Researcher: The target is a thioesterase from an unclassified Mesorhizobium.

Target sequence: MDATRRFATMVTDDLIDGYGHMNMAHYLGAFSRAADVRLDDAIRLGPDGSIVSGLVTAEARVAYKKEAMRGDDLLLTTWIADLDEKRVHVAQTMVRGDGALLSTAEQLLLNFSLLSRRVEPFLPGVMAELGRLAEVDSGTFDPGLVSRRMGIRRMV

Starting minibinder: MIREYTFRFRGGYGVYNVIITEEDDEDDEDDERVFTIRFDTPDGDPDWSNFFAKVDELLEKLFS

Predicted complex (target, then binder):
Amino acid sequence: MDATRRFATMVTDDLIDGYGHMNMAHYLGAFSRAADVRLDDAIRLGPDGSIVSGLVTAEARVAYKKEAMRGDDLLLTTWIADLDEKRVHVAQTMVRGDGALLSTAEQLLLNFSLLSRRVEPFLPGVMAELGRLAEVDSGTFDPGLVSRRMGIRRMV
Amino acid sequence: MIREYTFRFRGGYGVYNVIITEEDDEDDEDDERVFTIRFDTPDGDPDWSNFFAKVDELLEKLFS
């Protein structure tokens, strides 16, 4: 169950800029793949098993703390920080094999229907599974990973 | 200090903006750089299928 919270990868040569460092643009790509690992099984559940929607990023915030170098082992972790009828807010970390925190991110993801080609509410089965994952993640991540500038606002 | 960069694109669904904001807190002991990327669609729904490709391209230009 919690295995999808983690995504292990490595800094390969194709991710390196001319200075031997992982290009900052590729950090967001790695966070996107990590989010897919956490969420794909939930969002693939159409009524007949077909893929009927996907998550698209509407907003991402990335903090670059330390550089990743060629050959570094990376462990990315993704938590569901919040959820409503059509949006998922995720919090993420990128840690190098020696334990160093290299980067943090948060993303606001929207449910995009491939059928209507619009942002739509999650199907009930998808909503239920995302809710389950959000409960598993609740209280297990540093609340400082999410900013007050991004997220799902619920005004009265 | 916050620096903001706006990139305007014309696509099949109209005009849209990609807004990249860099937060620059020089009092921060970590000397970290923080970026927020937002997709703003004044004329309708954008082509979400290309969202990451667009963001990666813009970040490469911004950091090059």
């Amino acid at each position: 169950m919690d295995a999808t919270r983690r995504f292990a990868t490595m800094v390969t040569d194709d991710l390196i800029d001319g200075y031997g460092h992982m290009n900052m643009a590729h950090y967001l790509g790695a966070f996107s793949r990590a989010a897919d690992v956490r969420l794909d099984d939930a969002i693939r559940l159409g009524p007949d098993g077909s893929i009927v929607s996907g998550l698209v990023t509407a907003e991402a915030r990335v903090a670059y703390k330390k550089e990743a170098m060629r050959g570094d082992d990376l462990l990315l972790t993704t938590w569901i920080a919040d959820l409503d009828e059509k949006r998922v807010h995720v919090a993420q970390t990128m840690v190098r094999g020696d334990g160093a925190l290299l980067s943090t991110a948060e993303q606001l993801l929207l449910n995009f229907s491939l059928l209507s080609r619009r942002v739509e509410p999650f199907l009930p089965g998808v909503m239920a599974e995302l809710g389950r994952l959000a409960e598993v993640d609740s209280g297990t991540f540093d609340p400082g990973l999410v900013s007050r500038r991004m997220g799902i606002r619920r005004m009265v | 200090m916050i620096r903001e960069y706006t990139f305007r694109f014309r696509g099949g669904y109209g005009v849209y903006n990609v807004i990249i904001t860099e937060e620059d807190d020089e009092d921060d002991e970590d000397d970290e750089r923080v970026f927020t990327i937002r997709f703003d669609t004044p004329d309708g729904d954008p082509d979400w299928s290309n969202f990451f490709a667009k963001v990666d391209e813009l970040l490469e230009k911004l950091f090059s």

Modeller: Every structure here, and every gain, loss or lack of effect, is computed rather than measured.

Researcher: Would E23->R + R33->Q + E60->S mature the binder's affinity? These strand and helix residues have no assignable contacts, since the starting design's placement is uncertain.

Modeller: No, predicted affinity erodes. The mutant's placement is also uncertain, so contacts offer no explanation.

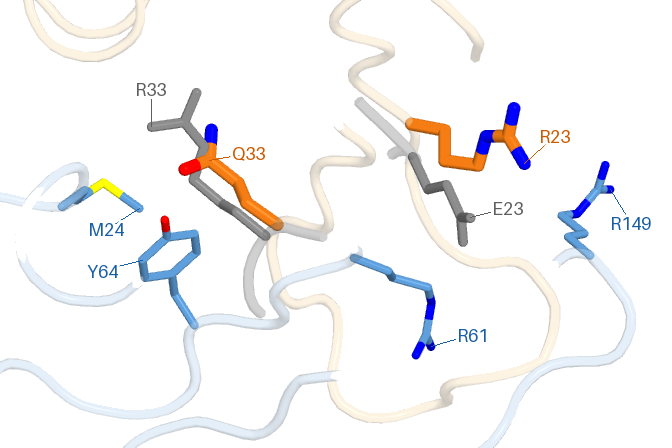
R33->Q and E23->R near target M24, R61, Y64 and R149, with old side chains gray, new ones orange and target residues blue. Dashes in these pictures mark polar contacts in a single prediction; the text follows the consensus of the predictions, so the two can differ.

Researcher: Would F9->I + T41->E + E60->A, at equally unplaced strand, loop and helix positions, alter binding?

Modeller: Yes, predicted binding strengthens, and this becomes the best design so far. It now docks in a definite way, though none of the new residues steadily touches the target, so the benefit may be indirect.

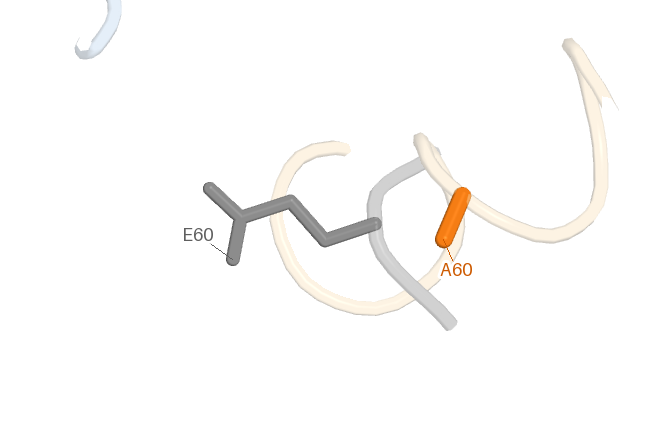
E60->A, with the old binder laid onto the new pose and no target residue close enough to draw.

Researcher: Which way does affinity move with R33->V + D43->F? R33, in the binder's third strand, hydrogen-bonds backbone to backbone with target Y64, and loop residue D43 rests on target F112.

Modeller: Downward, in the prediction, and the docking becomes unreliable. Valine could make the same backbone bond, so the cause is unclear.

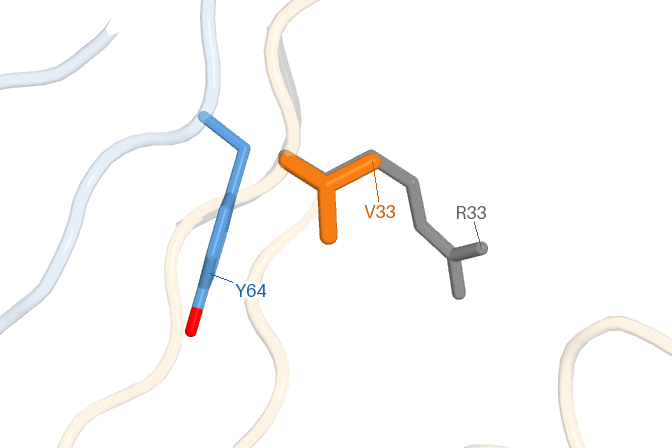
R33->V beside target Y64.

Researcher: What's the likely effect of E32->K + R33->Q + P42->I? Loop residue E32 touches target A63 and forms a salt bridge with K65, R33 bonds to Y64, and loop residue P42 lies against target V56.

Modeller: Likely a large loss in binding, with no trustworthy placement. Lysine facing target K65 would replace attraction with repulsion, though the other changes may contribute.

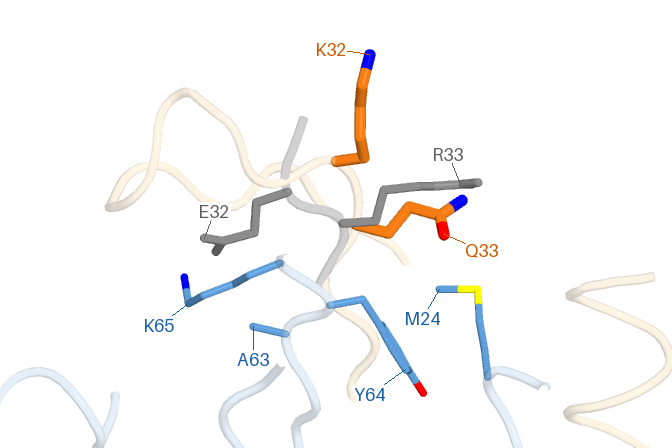
E32->K and R33->Q near target A63, Y64 and K65.

Researcher: True or false: V34->A + F35->L leaves the binder holding less well. In the third strand, V34 touches target R61 and A63, while F35 pairs with the backbone of target V62 and leans on Y64.

Modeller: True, it is predicted to bind less well, and its position becomes uncertain. Both side chains shrink and favor a strand less, which may loosen the pairing.

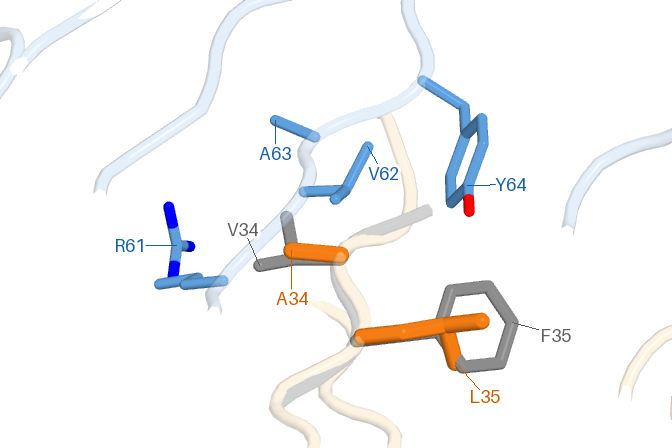
F35->L and V34->A beside target R61, V62, A63 and Y64.

Researcher: Is L59->I + F63->M affinity-maturing? Both sit in the binder's helix, L59 against target M24 and F63 without a lasting partner.

Modeller: Yes, computed affinity improves, and both changes are kept. I59 grazes target N23, M63 meets target Y19, and binder Y13 gains target F112. Flexible methionine may reach a surface that the rigid ring missed.

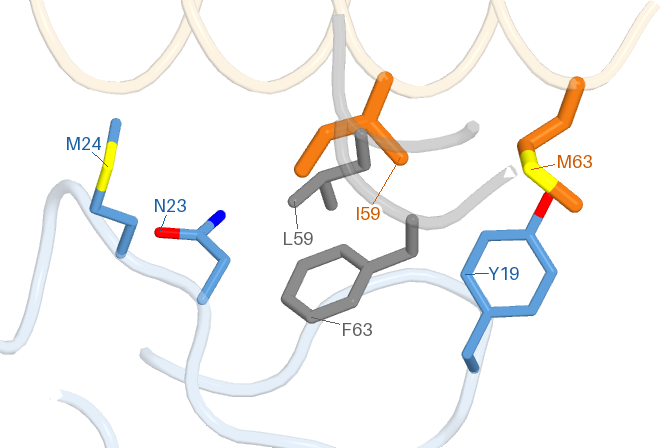
L59->I and F63->M near target Y19, N23 and M24.

Researcher: Would V34->I + D56->E + E57->A bind any differently? V34 contacts target R61 and A63. On the helix, D56 hydrogen-bonds to target N23, while E57 has no regular contact.

Modeller: Yes, more weakly by prediction, without a dependable docking. A longer side chain at 56 might miss N23 in this arrangement, but the changes cannot be separated.

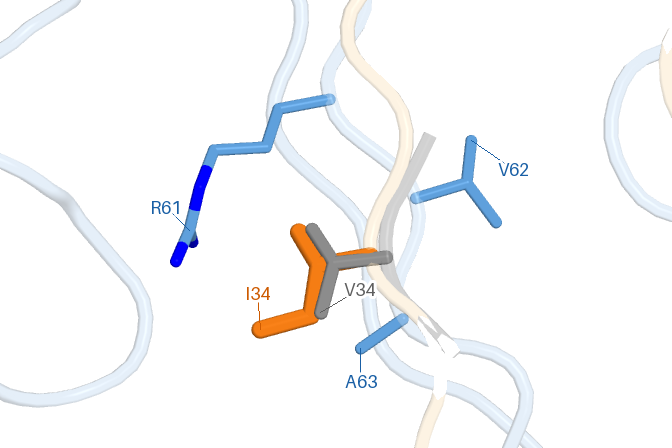
V34->I beside target R61, V62 and A63.

Researcher: Where does affinity go with W48->I + V55->M + D56->A, all in the helix? W48 covers target L28, G29 and S32, V55 touches target A25, and D56 bonds to N23.

Modeller: Predicted affinity goes down, and the placement is unclear. Alanine cannot make the N23 bond and isoleucine covers less than tryptophan, either of which could matter.

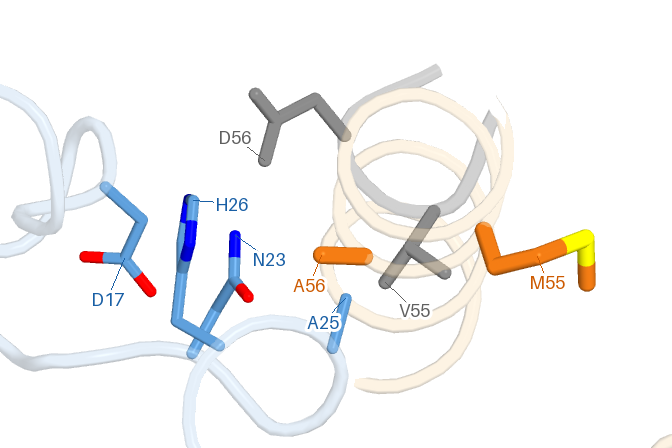
D56->A and V55->M near target N23, A25 and H26, with the mutant laid onto the earlier design's pose.

Researcher: What should I expect from E4->T + V15->I? These residues, in the first and second strands, make no steady contact.

Modeller: Likely a loss in binding. The replacements stay off the target too, but binder Y13 loses target F112, perhaps through a small adjustment of the binder's sheet.

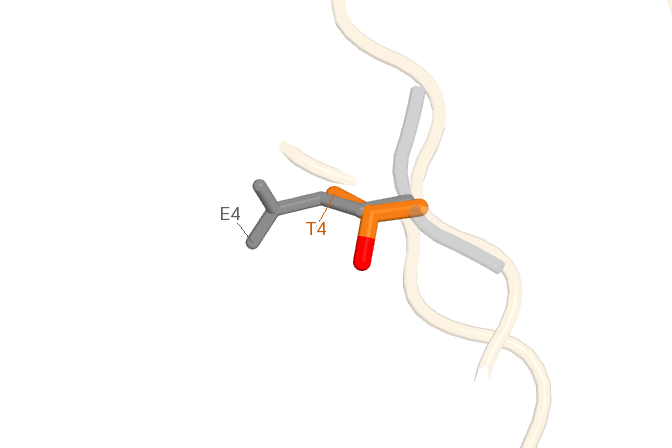
E4->T, with no target residue near enough to draw.

Researcher: True or false: I20->M + E32->Y + F39->V weakens binding. Second-strand I20 brushes target M24, and E32 pairs with K65. Third-strand F39 touches target L28, T57 and A58, and bonds to the A58 backbone.

Modeller: True, predicted binding is far weaker, with no reliable placement. Losing both the charge pair and the aromatic ring plausibly loosens both ends of the strand.

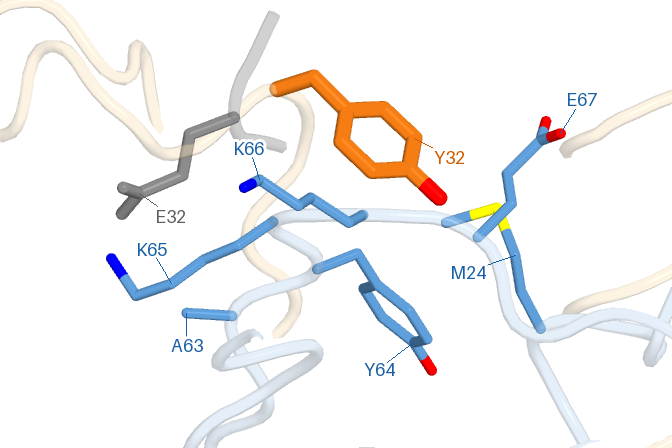
E32->Y near target Y64, K65 and K66.

Researcher: Would G44->L + W48->Q + F52->I count as maturing affinity? Loop residue G44 skims target V56 and F112. On the helix, W48 covers target L28, G29 and S32, and F52 covers A25, H26 and G29.

Modeller: Yes, modelled affinity rises, and all three carry forward. The binder shifts: Q48 touches target V56 and T57 and bonds to the T57 backbone, I52 meets L28, and L44 has no stable partner. Binder I37, P42 and D43 gain target A60, A58 and V119 respectively, while Y13 loses F112 and R117, and F35 loses M24. Smaller helix residues may allow this reseating, with glutamine adding a bond that isoleucine at 48 could not.

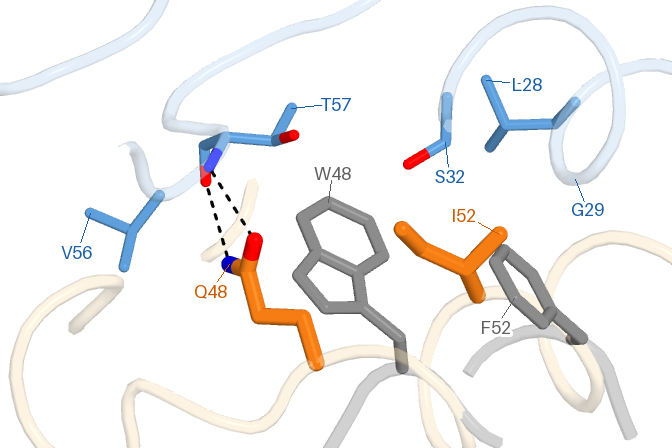
W48->Q and F52->I near target L28, G29, V56 and T57, with the old binder laid onto the new pose.

Researcher: Does R33->K + F51->L + D56->E alter binding? R33 bonds to Y64, and helix residue F51 has no steady partner. D56 now touches target A25, H26 and L28, bonding to the backbone of L28 and G29.

Modeller: Yes, predicted binding is stronger, making this the best design so far. K33 keeps its backbone bond, L51 stays clear, and E56 keeps the packing and the G29 bond. Binder Y13 regains R117 and L44 gains V56, while P42 and D43 lose their contacts. D56->E appeared in a weaker mutant before the shift, so its value may depend on the pose or its companions.

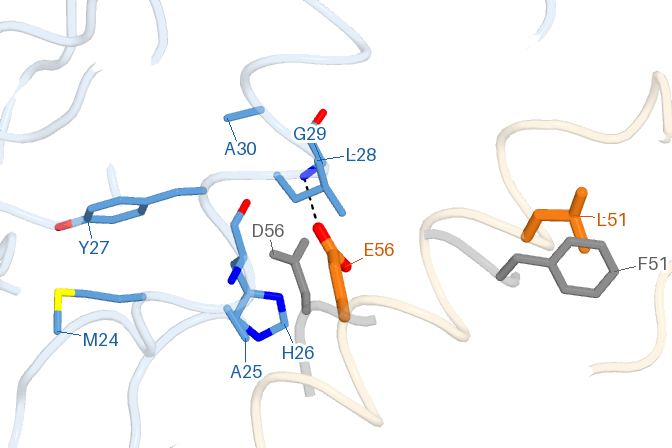
D56->E and F51->L near target A25, H26, L28 and G29.

Researcher: Which direction does affinity take with E23->K + I52->L + E56->M? Second-strand E23 forms a salt bridge with target R149, I52 touches L28, and E56 lies on A25, H26 and L28 while bonding to G29.

Modeller: Steeply downward, as computed. K23 loses the bridge and M56 retains only A25. L52 still touches target L28, but binder V55 no longer does. Removing the acidic groups and their polar contacts is the likeliest cause.

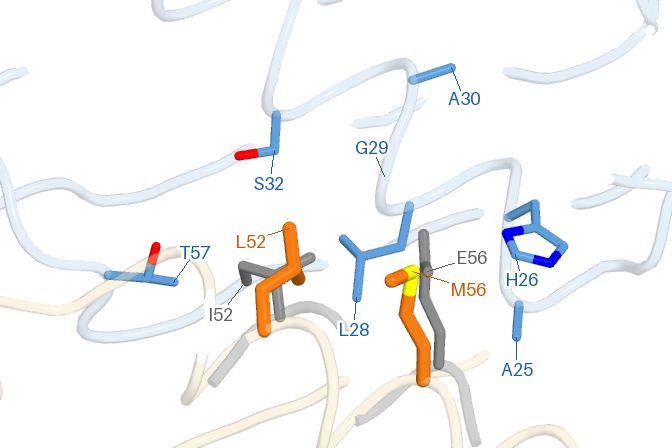
E56->M and I52->L near target A25, H26, L28 and G29.

Researcher: What's the likely result of Y13->W + P46->M + Q48->I? In the loops, Y13 touches target F112 and R117, and P46 touches F112 and L114. Q48 rests on V56 and hydrogen-bonds to T57, including its backbone.

Modeller: Likely a large drop in binding. W13 only brushes R117, M46 trades F112 for target G54 while keeping L114, and I48 scarcely reaches T57. Lost hydrogen bonds and lost packing around F112 probably both count.

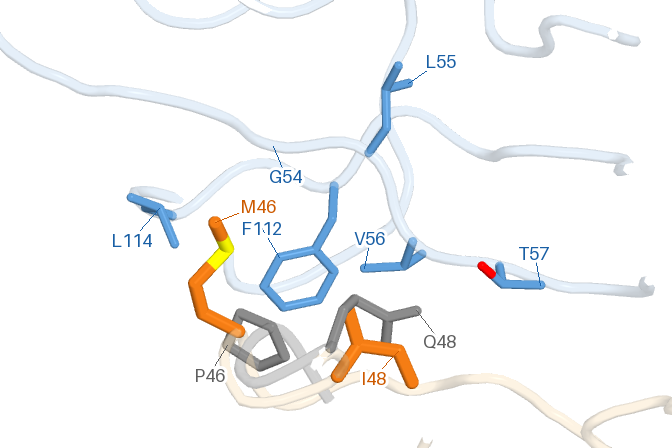
P46->M and Q48->I near target V56, T57, F112 and L114.

Researcher: True or false: E32->L + F39->T + I59->T binds less well. E32 bridges to target K65, F39 bonds to the A58 backbone, and I59 sits on A25.

Modeller: True, much less well in the prediction. L32 touches target Y64, K65 and K66 and bonds to the Y64 backbone. T39 keeps its A58 pairing and adds bonds to the T57 and A58 backbone, while T59 only grazes N23 and A25. These additions apparently cannot offset losing the salt bridge, hydrophobic bulk, binder I37's contact with A60 and binder E56's bond to G29.

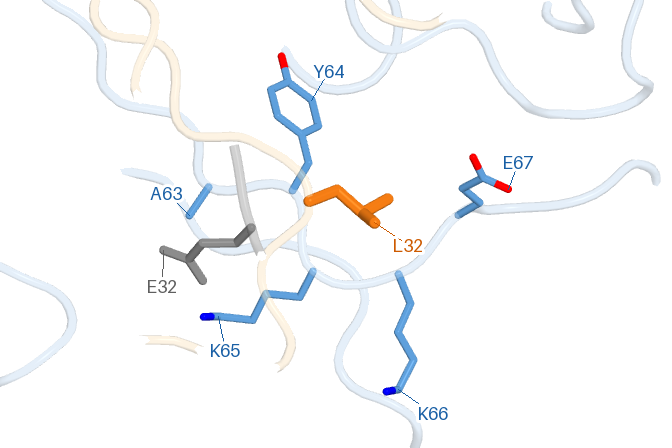
E32->L beside target Y64, K65 and K66.

Researcher: Would the loop changes D30->E + L44->M + D45->E mature affinity? D30 has no regular partner, L44 touches target V56 and L110, and D45 brushes V56.

Modeller: No, predicted affinity stays about flat, and they are not kept. E30 skims target K65, E45 still skims V56, and M44 disengages. Binder P42 and D43 regain contacts, while Y13 loses R117, I37 loses A60 and Q48 loses a bond to T57. The trades seem to cancel.

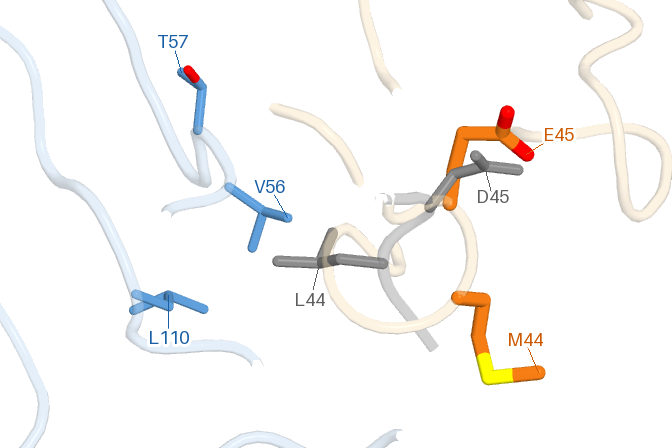
L44->M and D45->E near target V56, T57 and L110.

Researcher: Would K33->A + R38->W change binding? In the third strand, K33 pairs with the backbone of target Y64, and R38 lies against target E59.

Modeller: Yes, it is expected to weaken. A33 and W38 preserve those contacts, so contacts alone do not explain it. Losing positive charge, particularly beside acidic E59, is one possibility.

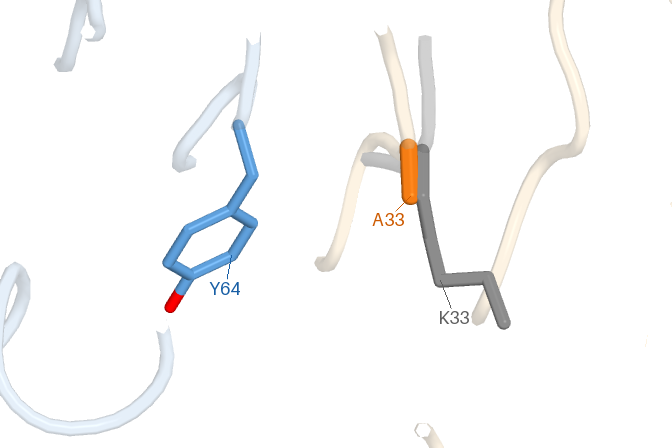
K33->A beside target Y64.

Researcher: Which way does affinity go with V34->I + P42->D? V34 touches target R61 and A63, while P42 currently has no steady contact.

Modeller: Upward, by prediction, and both are kept. I34 holds the same partners, D42 stays off the target, and binder E41 gains target L110. Replacing proline may free the loop. V34->I also appeared in a weaker mutant, so it cannot simply take the credit.

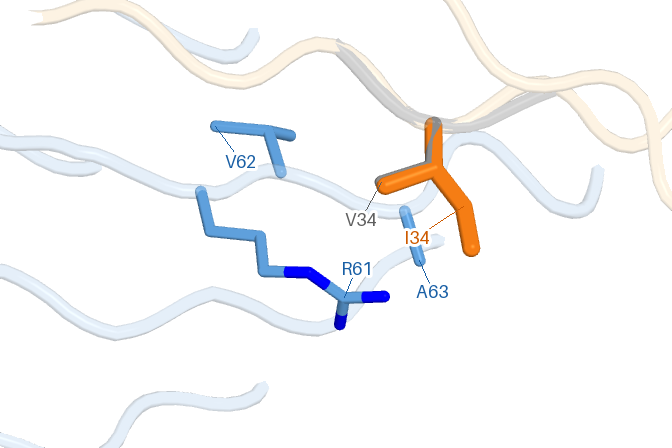
V34->I against target R61, V62 and A63.

Researcher: Which design is best overall?

Modeller: That last mutant, predicted to bind far better than the start, with a confidently modelled interface: MIREYTFRIRGGYGVYNVIITEEDDEDDEDDEKIFTIRFDEDDLDPDQSNLIAKVEELIAKLMS

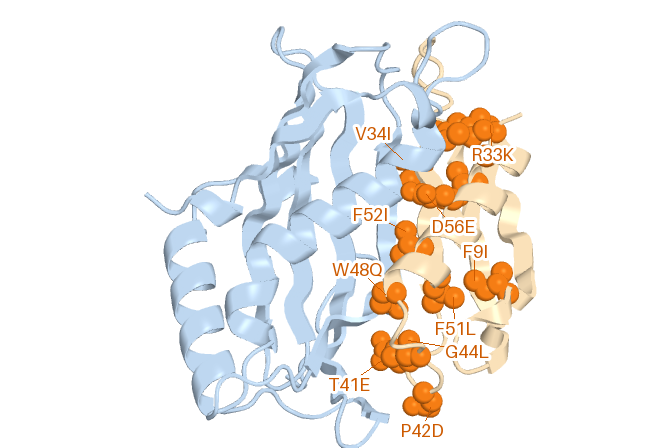
The final complex, with the target pale blue, the binder pale orange and side chains differing from the start as orange spheres.

Researcher: What does this target want from a binder?

Modeller: The predictions favor a strand whose backbone, at binder 33, 35, 37 and 39, pairs with target Y64, V62, A60 and A58. They favor hydrophobic I34, F35, I37 and F39 along it, with basic residues at 33 and 38. Acidic E32 faces target K65, and E23 ends up paired with target R61.

On the helix, they favor glutamine at 48 to bond with target T57, and glutamate at 56 for the G29 backbone. Moderately sized hydrophobic residues at 52, 55, 59 and 63 cover target L28, A25 and M24. In the loops, Y13, L44 and P46 meet target R117, V56 and F112 respectively.

The predictions argue against removing the acids at 23, 32 and 56, shrinking F35 or F39, or making 48 and 56 purely hydrophobic in this pose. Every mutant combines changes, so these preferences remain inferences.